# Side-chain replacements in a minibinder against cytidylate kinase

The target was cytidylate kinase from Spirochaetales, an enzyme that phosphorylates CMP. Its largely helical binding site combined an aromatic patch, polar loops and a stretch rich in charged residues.

Target sequence: MRIAISGKSGCGNTTVSSMVSKELGYPMINFTFRNLAEERQMDFWDLAALAERDDSIDFELDRRQVEMALAQKDCVLGSRLAIWMLKEADLKIYLDATVEERARRIHEREGGALEEKIAETSARDAKDTARYKRLYDIDNNDPAVADIRIDTTRKSAAEVARIIVNEVRSRTKNS

Starting binder, 65 residues: MTKKELKEVRKKLREAGAEEPISQEKFLEKNVPSLTEDQIKEIIDESMMEGIDIIDSLIDMLERA

The two are predicted to dock like this:
Amino acid sequence: MRIAISGKSGCGNTTVSSMVSKELGYPMINFTFRNLAEERQMDFWDLAALAERDDSIDFELDRRQVEMALAQKDCVLGSRLAIWMLKEADLKIYLDATVEERARRIHEREGGALEEKIAETSARDAKDTARYKRLYDIDNNDPAVADIRIDTTRKSAAEVARIIVNEVRSRTKNS
Amino acid sequence: MTKKELKEVRKKLREAGAEEPISQEKFLEKNVPSLTEDQIKEIIDESMMEGIDIIDSLIDMLERA
């Protein structure tokens, strides 16, 4: 079963995806910028400089994650765009949280005024939304493609992961 | 690092406007001199892949240590 998990920054997407992967024994798809630099036999900073002026590097990273997921029978792909990019996912999950809750999670350990954290989080959201629309014609505010939307407000990463694992097991046990 | 130190580094990040990997490297070298080059690469790689800023990524790395 291929599982796609997405959410905005601060939804706990990576933590939840890692827990689901570990509990199910499914490989987690994790193709990174460092992996691409190694493949191209390029210095990390040379590739970084190229990526600053060439959107094709971002396209390659996202495309490679999808390709790697399609090569697996069972996997977890957790990314901000996974549920839109991995169209062949058997289960598409969107993690939802208020901007206030996401801001608290992102900035909790550094301290500071919550209003400032909300403003920073909102600015990041707007920048990401504009980038995804420009690059992929994706509206990351519209999770219509998701099979399941989980409100993560007041839920731990472990509680969210358990909901997902239970859903996966229900679907695979009965198949 | 303390919460106060992290708050000061984030304030400096906003002032510097280091939004690209090369400028983020220079920023981290200057403001968190205890980081190795491999740690800086890890921070920036995670920041790019997860869509979190480099201070959030720094915090995640410190928690794993």
């Amino acid at each position: 079963m291929r599982i796609a998990i997405s959410g905005k920054s601060g939804c706990g997407n990576t933590t939840v995806s890692s827990m689901v992967s570990k509990e199910l024994g499914y490989p987690m798809i994790n193709f990174t910028f460092r992996n691409l630099a190694e493949e191209r036999q390029m210095d990390f900073w040379d590739l970084a400089a190229l990526a600053e002026r060439d959107d094709s590097i971002d396209f390659e990273l996202d495309r490679r994650q999808v390709e790697m997921a399609l090569a697996q029978k069972d996997c977890v792909l957790g990314s901000r765009l996974a549920i839109w990019m991995l169209k062949e996912a058997d289960l598409k999950i969107y993690l939802d949280a208020t901007v206030e809750e996401r801001a608290r999670r992102i900035h909790e350990r550094e301290g500071g005024a919550l209003e400032e954290k909300i403003a920073e989080t909102s600015a990041r959201d707007a920048k990401d939304t504009a980038r995804y629309k420009r690059l992929y014609d994706i509206d990351n505010n519209d999770p219509a493609v998701a099979d399941i939307r989980i409100d993560t407000t007041r839920k731990s990463a472990a509680e969210v992961a358990r909901i997902i694992v239970n859903e996966v097991r229900s679907r695979t046990k009965n198949s | 690092m303390t919460k106060k130190e992290l708050k000061e580094v984030r304030k400096k990040l906003r002032e510097a406007g280091a939004e690209e990997p090369i400028s983020q490297e220079k920023f981290l070298e200057k403001n968190v001199p205890s980081l190795t080059e491999d740690q800086i690469k890890e921070i920036i790689d995670e920041s790019m892949m997860e869509g979190i800023d480099i201070i959030d990524s720094l915090i995640d790395m410190l928690e794993r240590a």

All structures were computed, and every verdict on binding came from a prediction about the interface, not from a measurement. Each mutant was compared with its parent, the best design up to that point.

## Glu50Asp and Gly51Ser

Binder Glu50, ending helix 3, hydrogen-bonded to target Thr14, while the backbone of loop residue Gly51 bonded to target Ser9. Replacing both lowered predicted affinity. The mutant could not be placed reliably; aspartate may have been too short, or serine may have strained the turn.

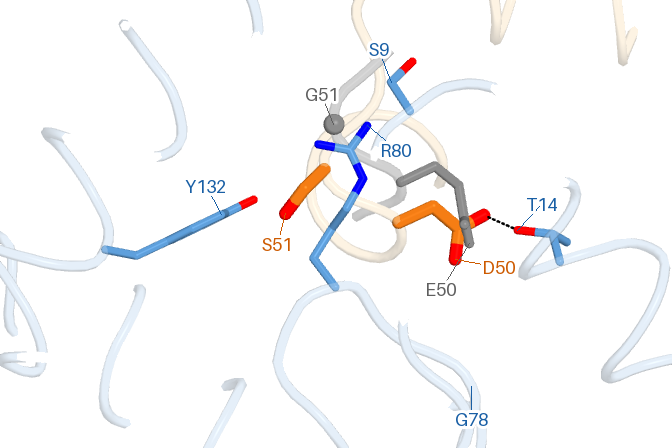
Glu50Asp and Gly51Ser near target Ser9 and Thr14, with old side chains gray, new ones orange and target residues blue. The close-ups each come from a single predicted structure, whose polar contacts are dashed; the text goes by what most predictions agree on, which may be fewer bonds.

## Lys41Asp and Asp45Phe

In binder helix 3, Lys41 lay against target Phe44 and Trp45, and Asp45 hydrogen-bonded to target Thr32 and the backbone of Phe33 and Arg34. Predicted affinity fell, leaving the binding geometry uncertain. Phenylalanine's side chain cannot accept those bonds, although either replacement could have been responsible.

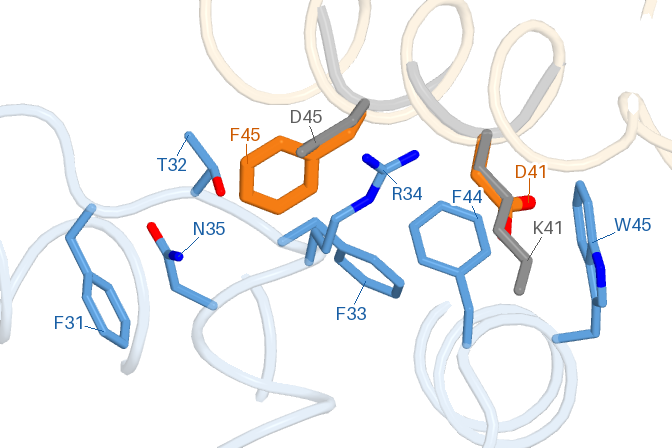
Lys41Asp and Asp45Phe, overlaid on the parent's pose, near target Thr32, Arg34, Phe44 and Trp45.

## Asp45Glu and Gly51Ala

This mutant lengthened binder Asp45, which held the target's Thr32–Arg34 segment, and added a methyl group to Gly51, beside target Ser9. Modelled affinity dropped. No dependable pose emerged, so disturbed hydrogen-bond geometry remained only a possible explanation.

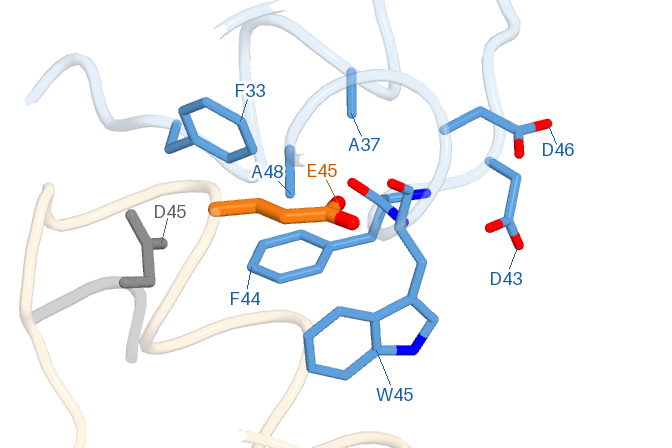
Asp45Glu, overlaid on the parent's pose, near target Phe33, Phe44 and Trp45.

## Leu6Asn and Asp38Lys

Binder Leu6, in helix 1, only grazed target Glu110, while Asp38, in helix 3, made a backbone hydrogen bond to target Arg34. The pair reduced predicted affinity and gave no trustworthy placement. Asparagine may have loosened the binder's core, or lysine may have repelled Arg34.

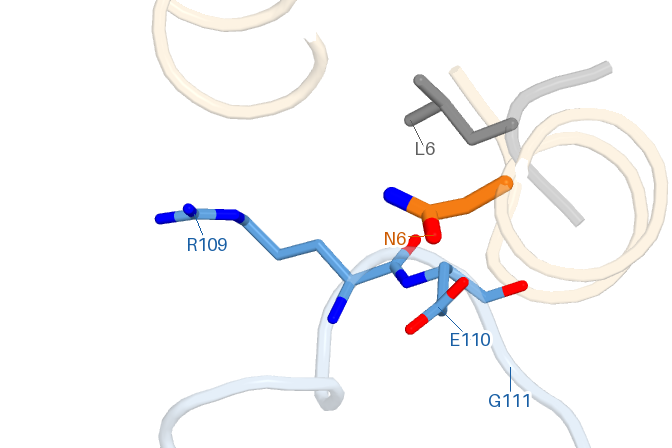
Leu6Asn, overlaid on the parent's pose, near target Arg109 and Glu110.

## Glu25Lys

Glu25, in helix 2 of the still unchanged starting binder, rested against target Trp45. With lysine there, predicted affinity rose sharply, and this mutant became the parent.

Lys25 kept the contact, and binder Ile22 gained packing against target Ala49 and Glu52. An electron-rich indole ring generally suits a cation better than a carboxylate, which plausibly explained the gain.

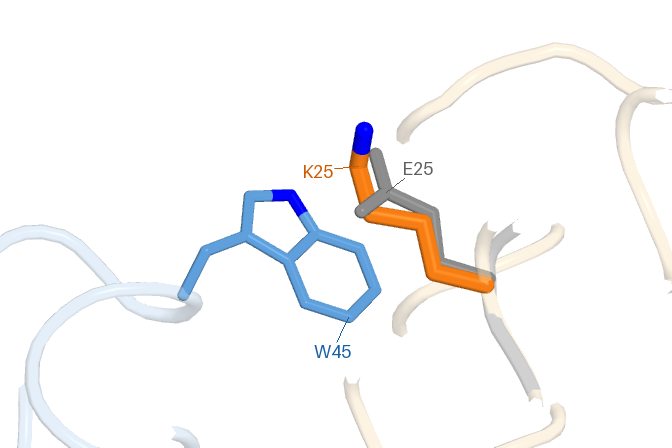
Glu25Lys beside target Trp45.

## Lys7Arg and Asp60Asn

Binder Lys7, in helix 1, brushed target Glu110 and Gly112, and Asp60, in helix 4, formed a salt bridge with target Arg109. Predicted affinity rose, and both replacements were carried forward.

Arg7 hydrogen-bonded to the backbone of target Glu110 and lay along Glu110 and Gly111, while Asn60 held target Arg109 through a hydrogen bond. Arginine's longer reach may have helped, but neither replacement was tested alone.

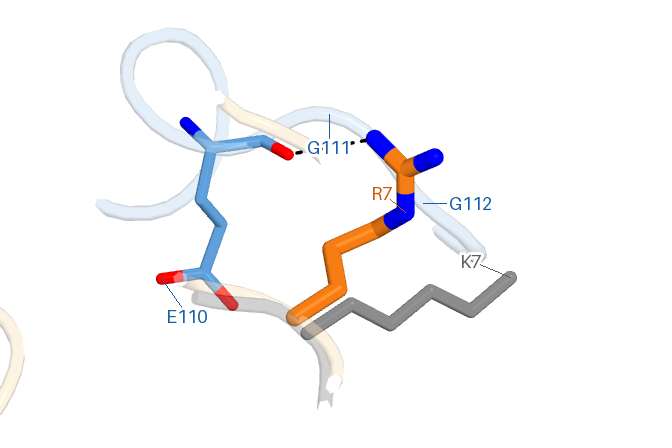
Lys7Arg beside target Glu110, Gly111 and Gly112.

## Asp45Arg

Binder Asp45, the hydrogen-bond partner of the target's Thr32–Arg34 segment, was next replaced on its own. A steep fall in predicted affinity followed. Arg45 lost those bonds and brought positive charge close to target Arg34, and the binder shifted. Together with the phenylalanine and glutamate mutants, this suggested that the site needed a short acceptor fitted to its backbone NH groups.

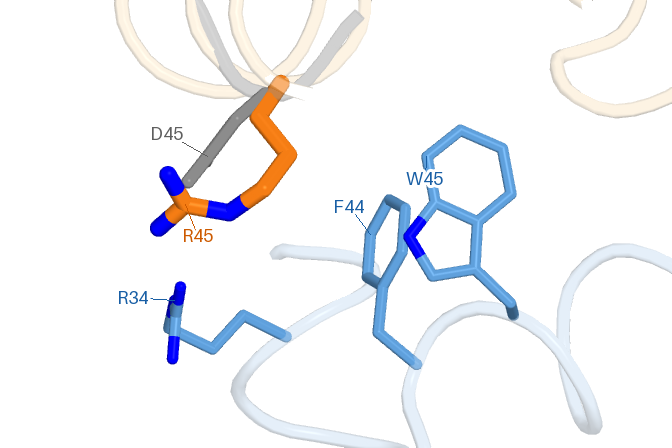
Asp45Arg near target Arg34, Phe44 and Trp45, with the parent overlaid on the new pose.

## Glu19Asp and Met48Ile

Binder loop residue Glu19 paired with target Lys127. Met48, in binder helix 3, touched target Phe33 and made a backbone hydrogen bond to target Arg80. Predicted affinity hardly moved, and the parent stayed. Asp19 had no lasting contact, while Ile48 retained only the Phe33 packing, so the lost polar links appeared dispensable.

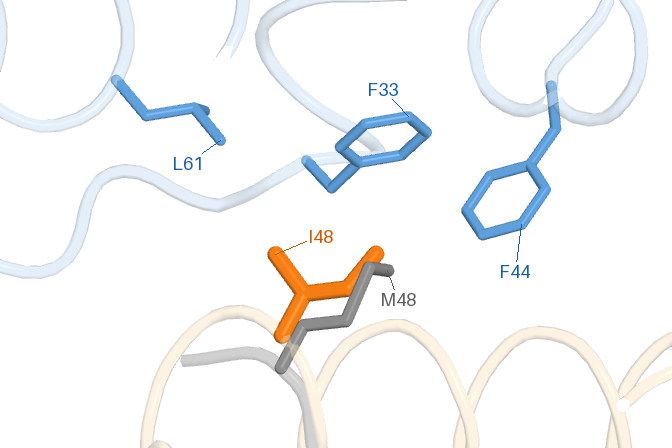
Met48Ile near target Phe33, Phe44 and Leu61.

## Met49Ala

Met49, in binder helix 3, leaned on target Thr32. Trimming it to alanine left computed affinity about level, and methionine was retained. Ala49 scarcely reached Thr32, implying that this packing contributed little or was offset by small adjustments elsewhere.

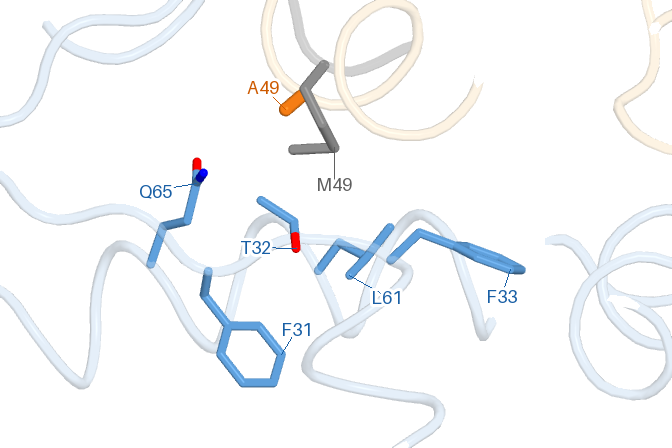
Met49Ala near target Phe31, Thr32 and Phe33.

## Lys25Gly and Glu37Trp

Both binder residues met target Trp45, Lys25 by packing and Glu37, in helix 3, by a hydrogen bond. Predicted affinity fell heavily. Trp37 lay against the target's indole without that bond, and Gly25 made almost no contact. Losing the favorable lysine was a likely cause, especially as glycine destabilizes helices, but the bulky tryptophan could have contributed.

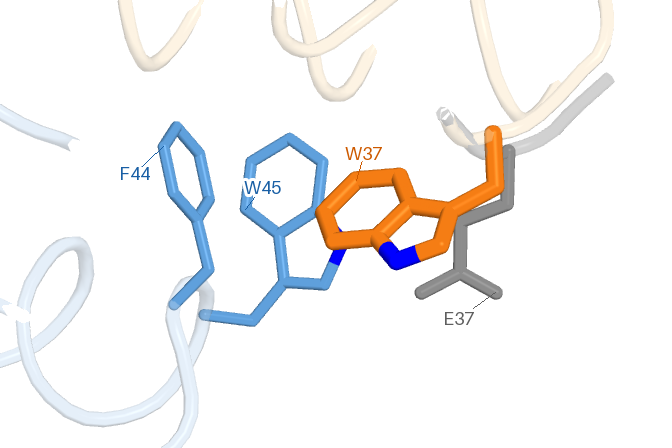
Glu37Trp beside target Phe44 and Trp45.

## Arg10Tyr and Glu37Val

Arg10, in binder helix 1, formed salt bridges with target Glu110 and Glu120, close to the like charge of target Lys117. Binder Glu37 bonded to target Trp45. This mutant had lower predicted affinity.

Tyr10 hydrogen-bonded to target Lys117 and Glu120, and Val37 found no stable partner. Binder Arg7 also lost its bond to the target backbone. Neutral hydrogen bonds may have been poor substitutes for the salt bridges, though valine's share was unknown.

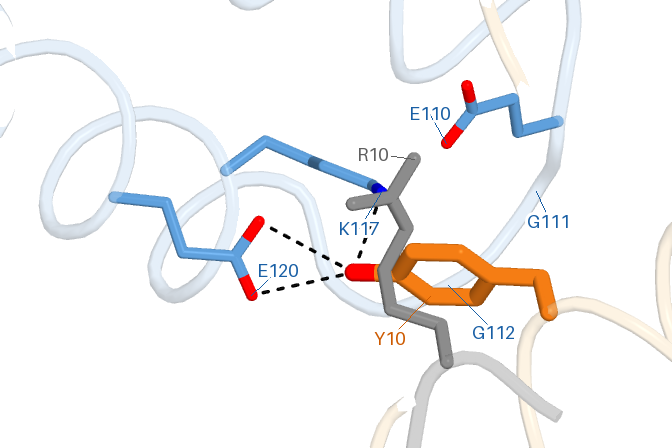
Arg10Tyr near target Glu110, Lys117 and Glu120.

## Ile59Gln

Binder Ile59, in helix 4, sat against target Arg109. Predicted affinity was essentially unchanged by glutamine, which was not adopted. Gln59 made similar contact, suggesting that this position did not require a strictly hydrophobic side chain.

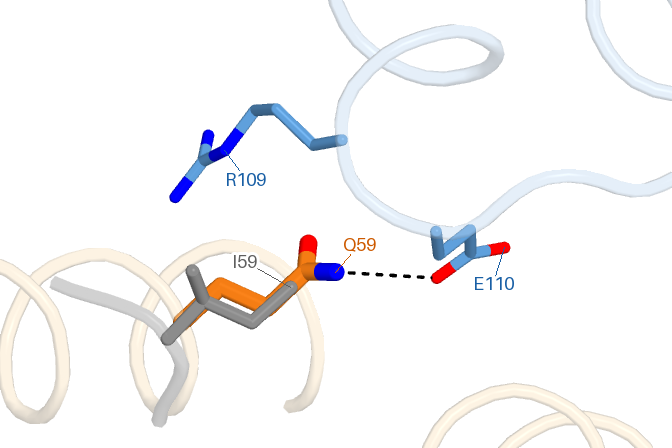
Ile59Gln beside target Arg109 and Glu110.

## Glu20Ser and Asn60Glu

Binder loop residue Glu20 touched the similarly charged target Glu52, while binder Asn60 hydrogen-bonded to target Arg109. Together, the replacements lowered predicted affinity. Ser20 gained a hydrogen bond to Glu52, and Glu60 a salt bridge with Arg109. These seemingly favorable contacts did not explain the fall, although others disappeared, including the bridge from binder Arg10 to target Glu120.

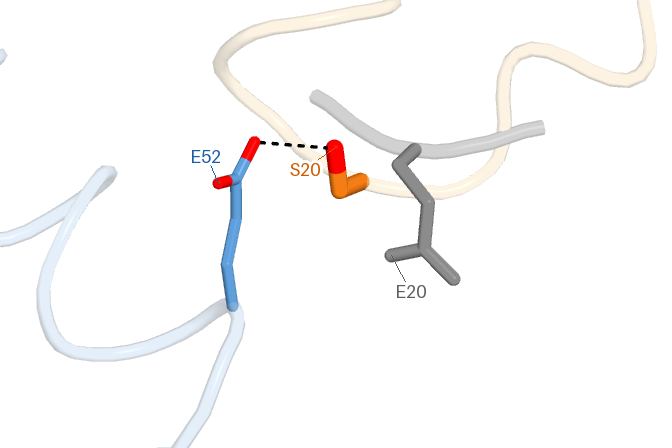
Glu20Ser beside target Glu52.

## Glu20Asp and Glu42Asp

Two binder acids were shortened: Glu20, against target Glu52, and Glu42, in helix 3, at the fringe of target Arg34. Modelled affinity held roughly steady, so the parent remained. Asp20 kept its packing without the close repulsion, and Asp42 formed a salt bridge with Arg34. Contacts lost by binder Ile22 may have cancelled any benefit.

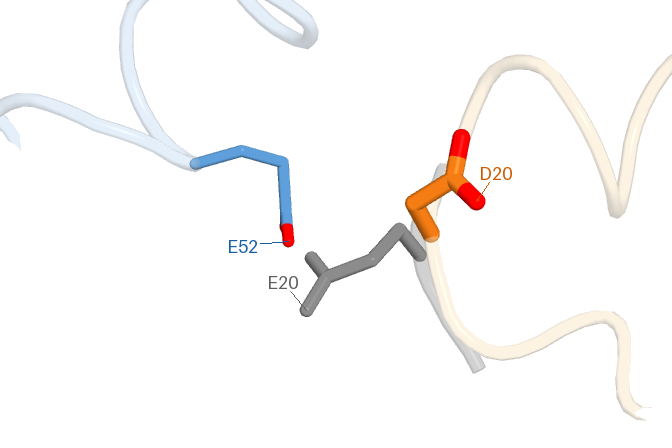
Glu20Asp beside target Glu52.

## Lys41Ile and Ile44Val

In the parent's helix 3, Lys41 contacted target Phe44 and Trp45, and Ile44 contacted target Trp45. Predicted affinity rose with these replacements, and both were kept.

Ile41 and Val44 each touched both aromatic rings, and Ile41 also reached target Arg34. Binder Pro21 joined the packing around target Trp45. Compact nonpolar side chains probably fitted this patch more closely, though their separate effects were unresolved.

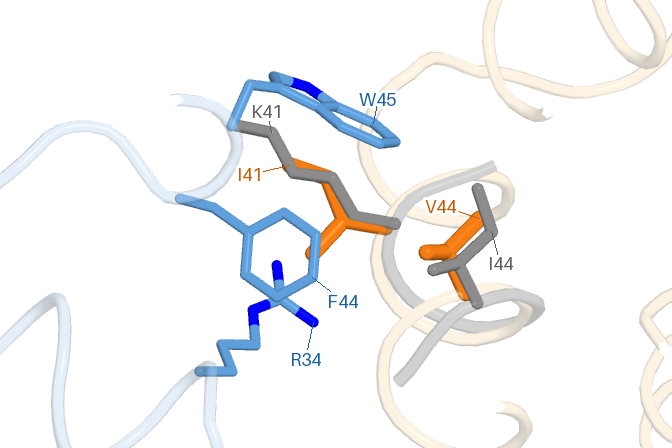
Lys41Ile and Ile44Val beside target Arg34, Phe44 and Trp45.

## Lys25Met and Glu50Tyr

Binder Lys25 lay on target Trp45, while binder Glu50 hydrogen-bonded to target Thr14 and made a backbone bond to target Arg80. Predicted affinity dropped far below the parent's.

Met25 touched target Phe44 and Trp45. Tyr50 lost the original bonds, instead resting against target Thr14 and Met28 and bonding to target Asn30. The added packing apparently could not make up for losing the lysine's charge, the glutamate's bonds, or both.

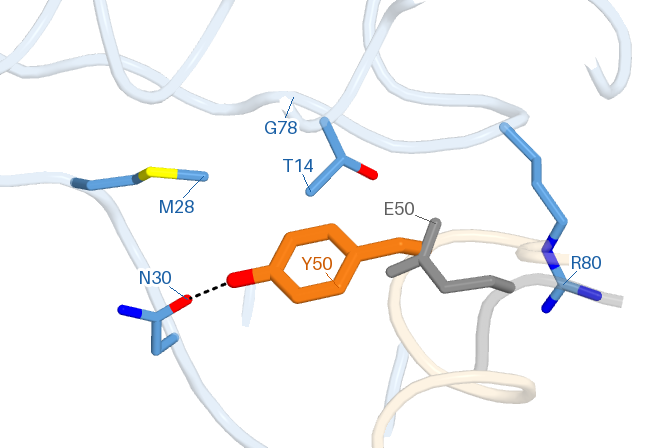
Glu50Tyr near target Thr14, Met28, Asn30 and Arg80.

## The resulting design

The best design carried Lys7Arg, Glu25Lys, Lys41Ile, Ile44Val and Asp60Asn. Its interface was confidently modelled, and its predicted affinity stood far above that of the start.

Final sequence: MTKKELREVRKKLREAGAEEPISQKKFLEKNVPSLTEDQIIEIVDESMMEGIDIIDSLINMLERA

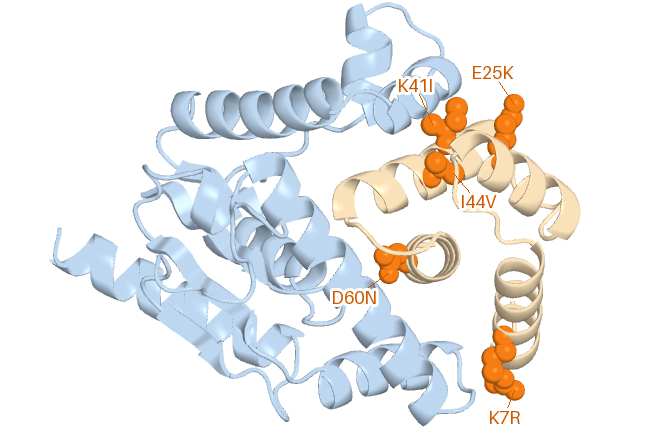
The final complex, with the target pale blue, the binder pale orange and side chains differing from the start as orange spheres.

## What the predictions favored

Around target Phe44 and Trp45, the predictions favored lysine at binder position 25, the clearest individual gain, and the compact nonpolar pair Ile41 and Val44. Against the target's Thr32–Arg34 segment they favored a short acceptor, binder Asp45.

Along the target's charged stretch, the preferred binder offered long, positive Arg7 and Arg10 to Glu110, and neutral Asn60 to Arg109. It also kept acidic Glu50 and flexible Gly51. These preferences rested on paired replacements and were less certain. Binder positions 48, 49 and 59 tolerated the alternatives tried.

The predictions argued against enlarging binder Asp45 or reversing its charge, giving up Lys25, and assuming that an extra salt bridge or aromatic contact would raise affinity.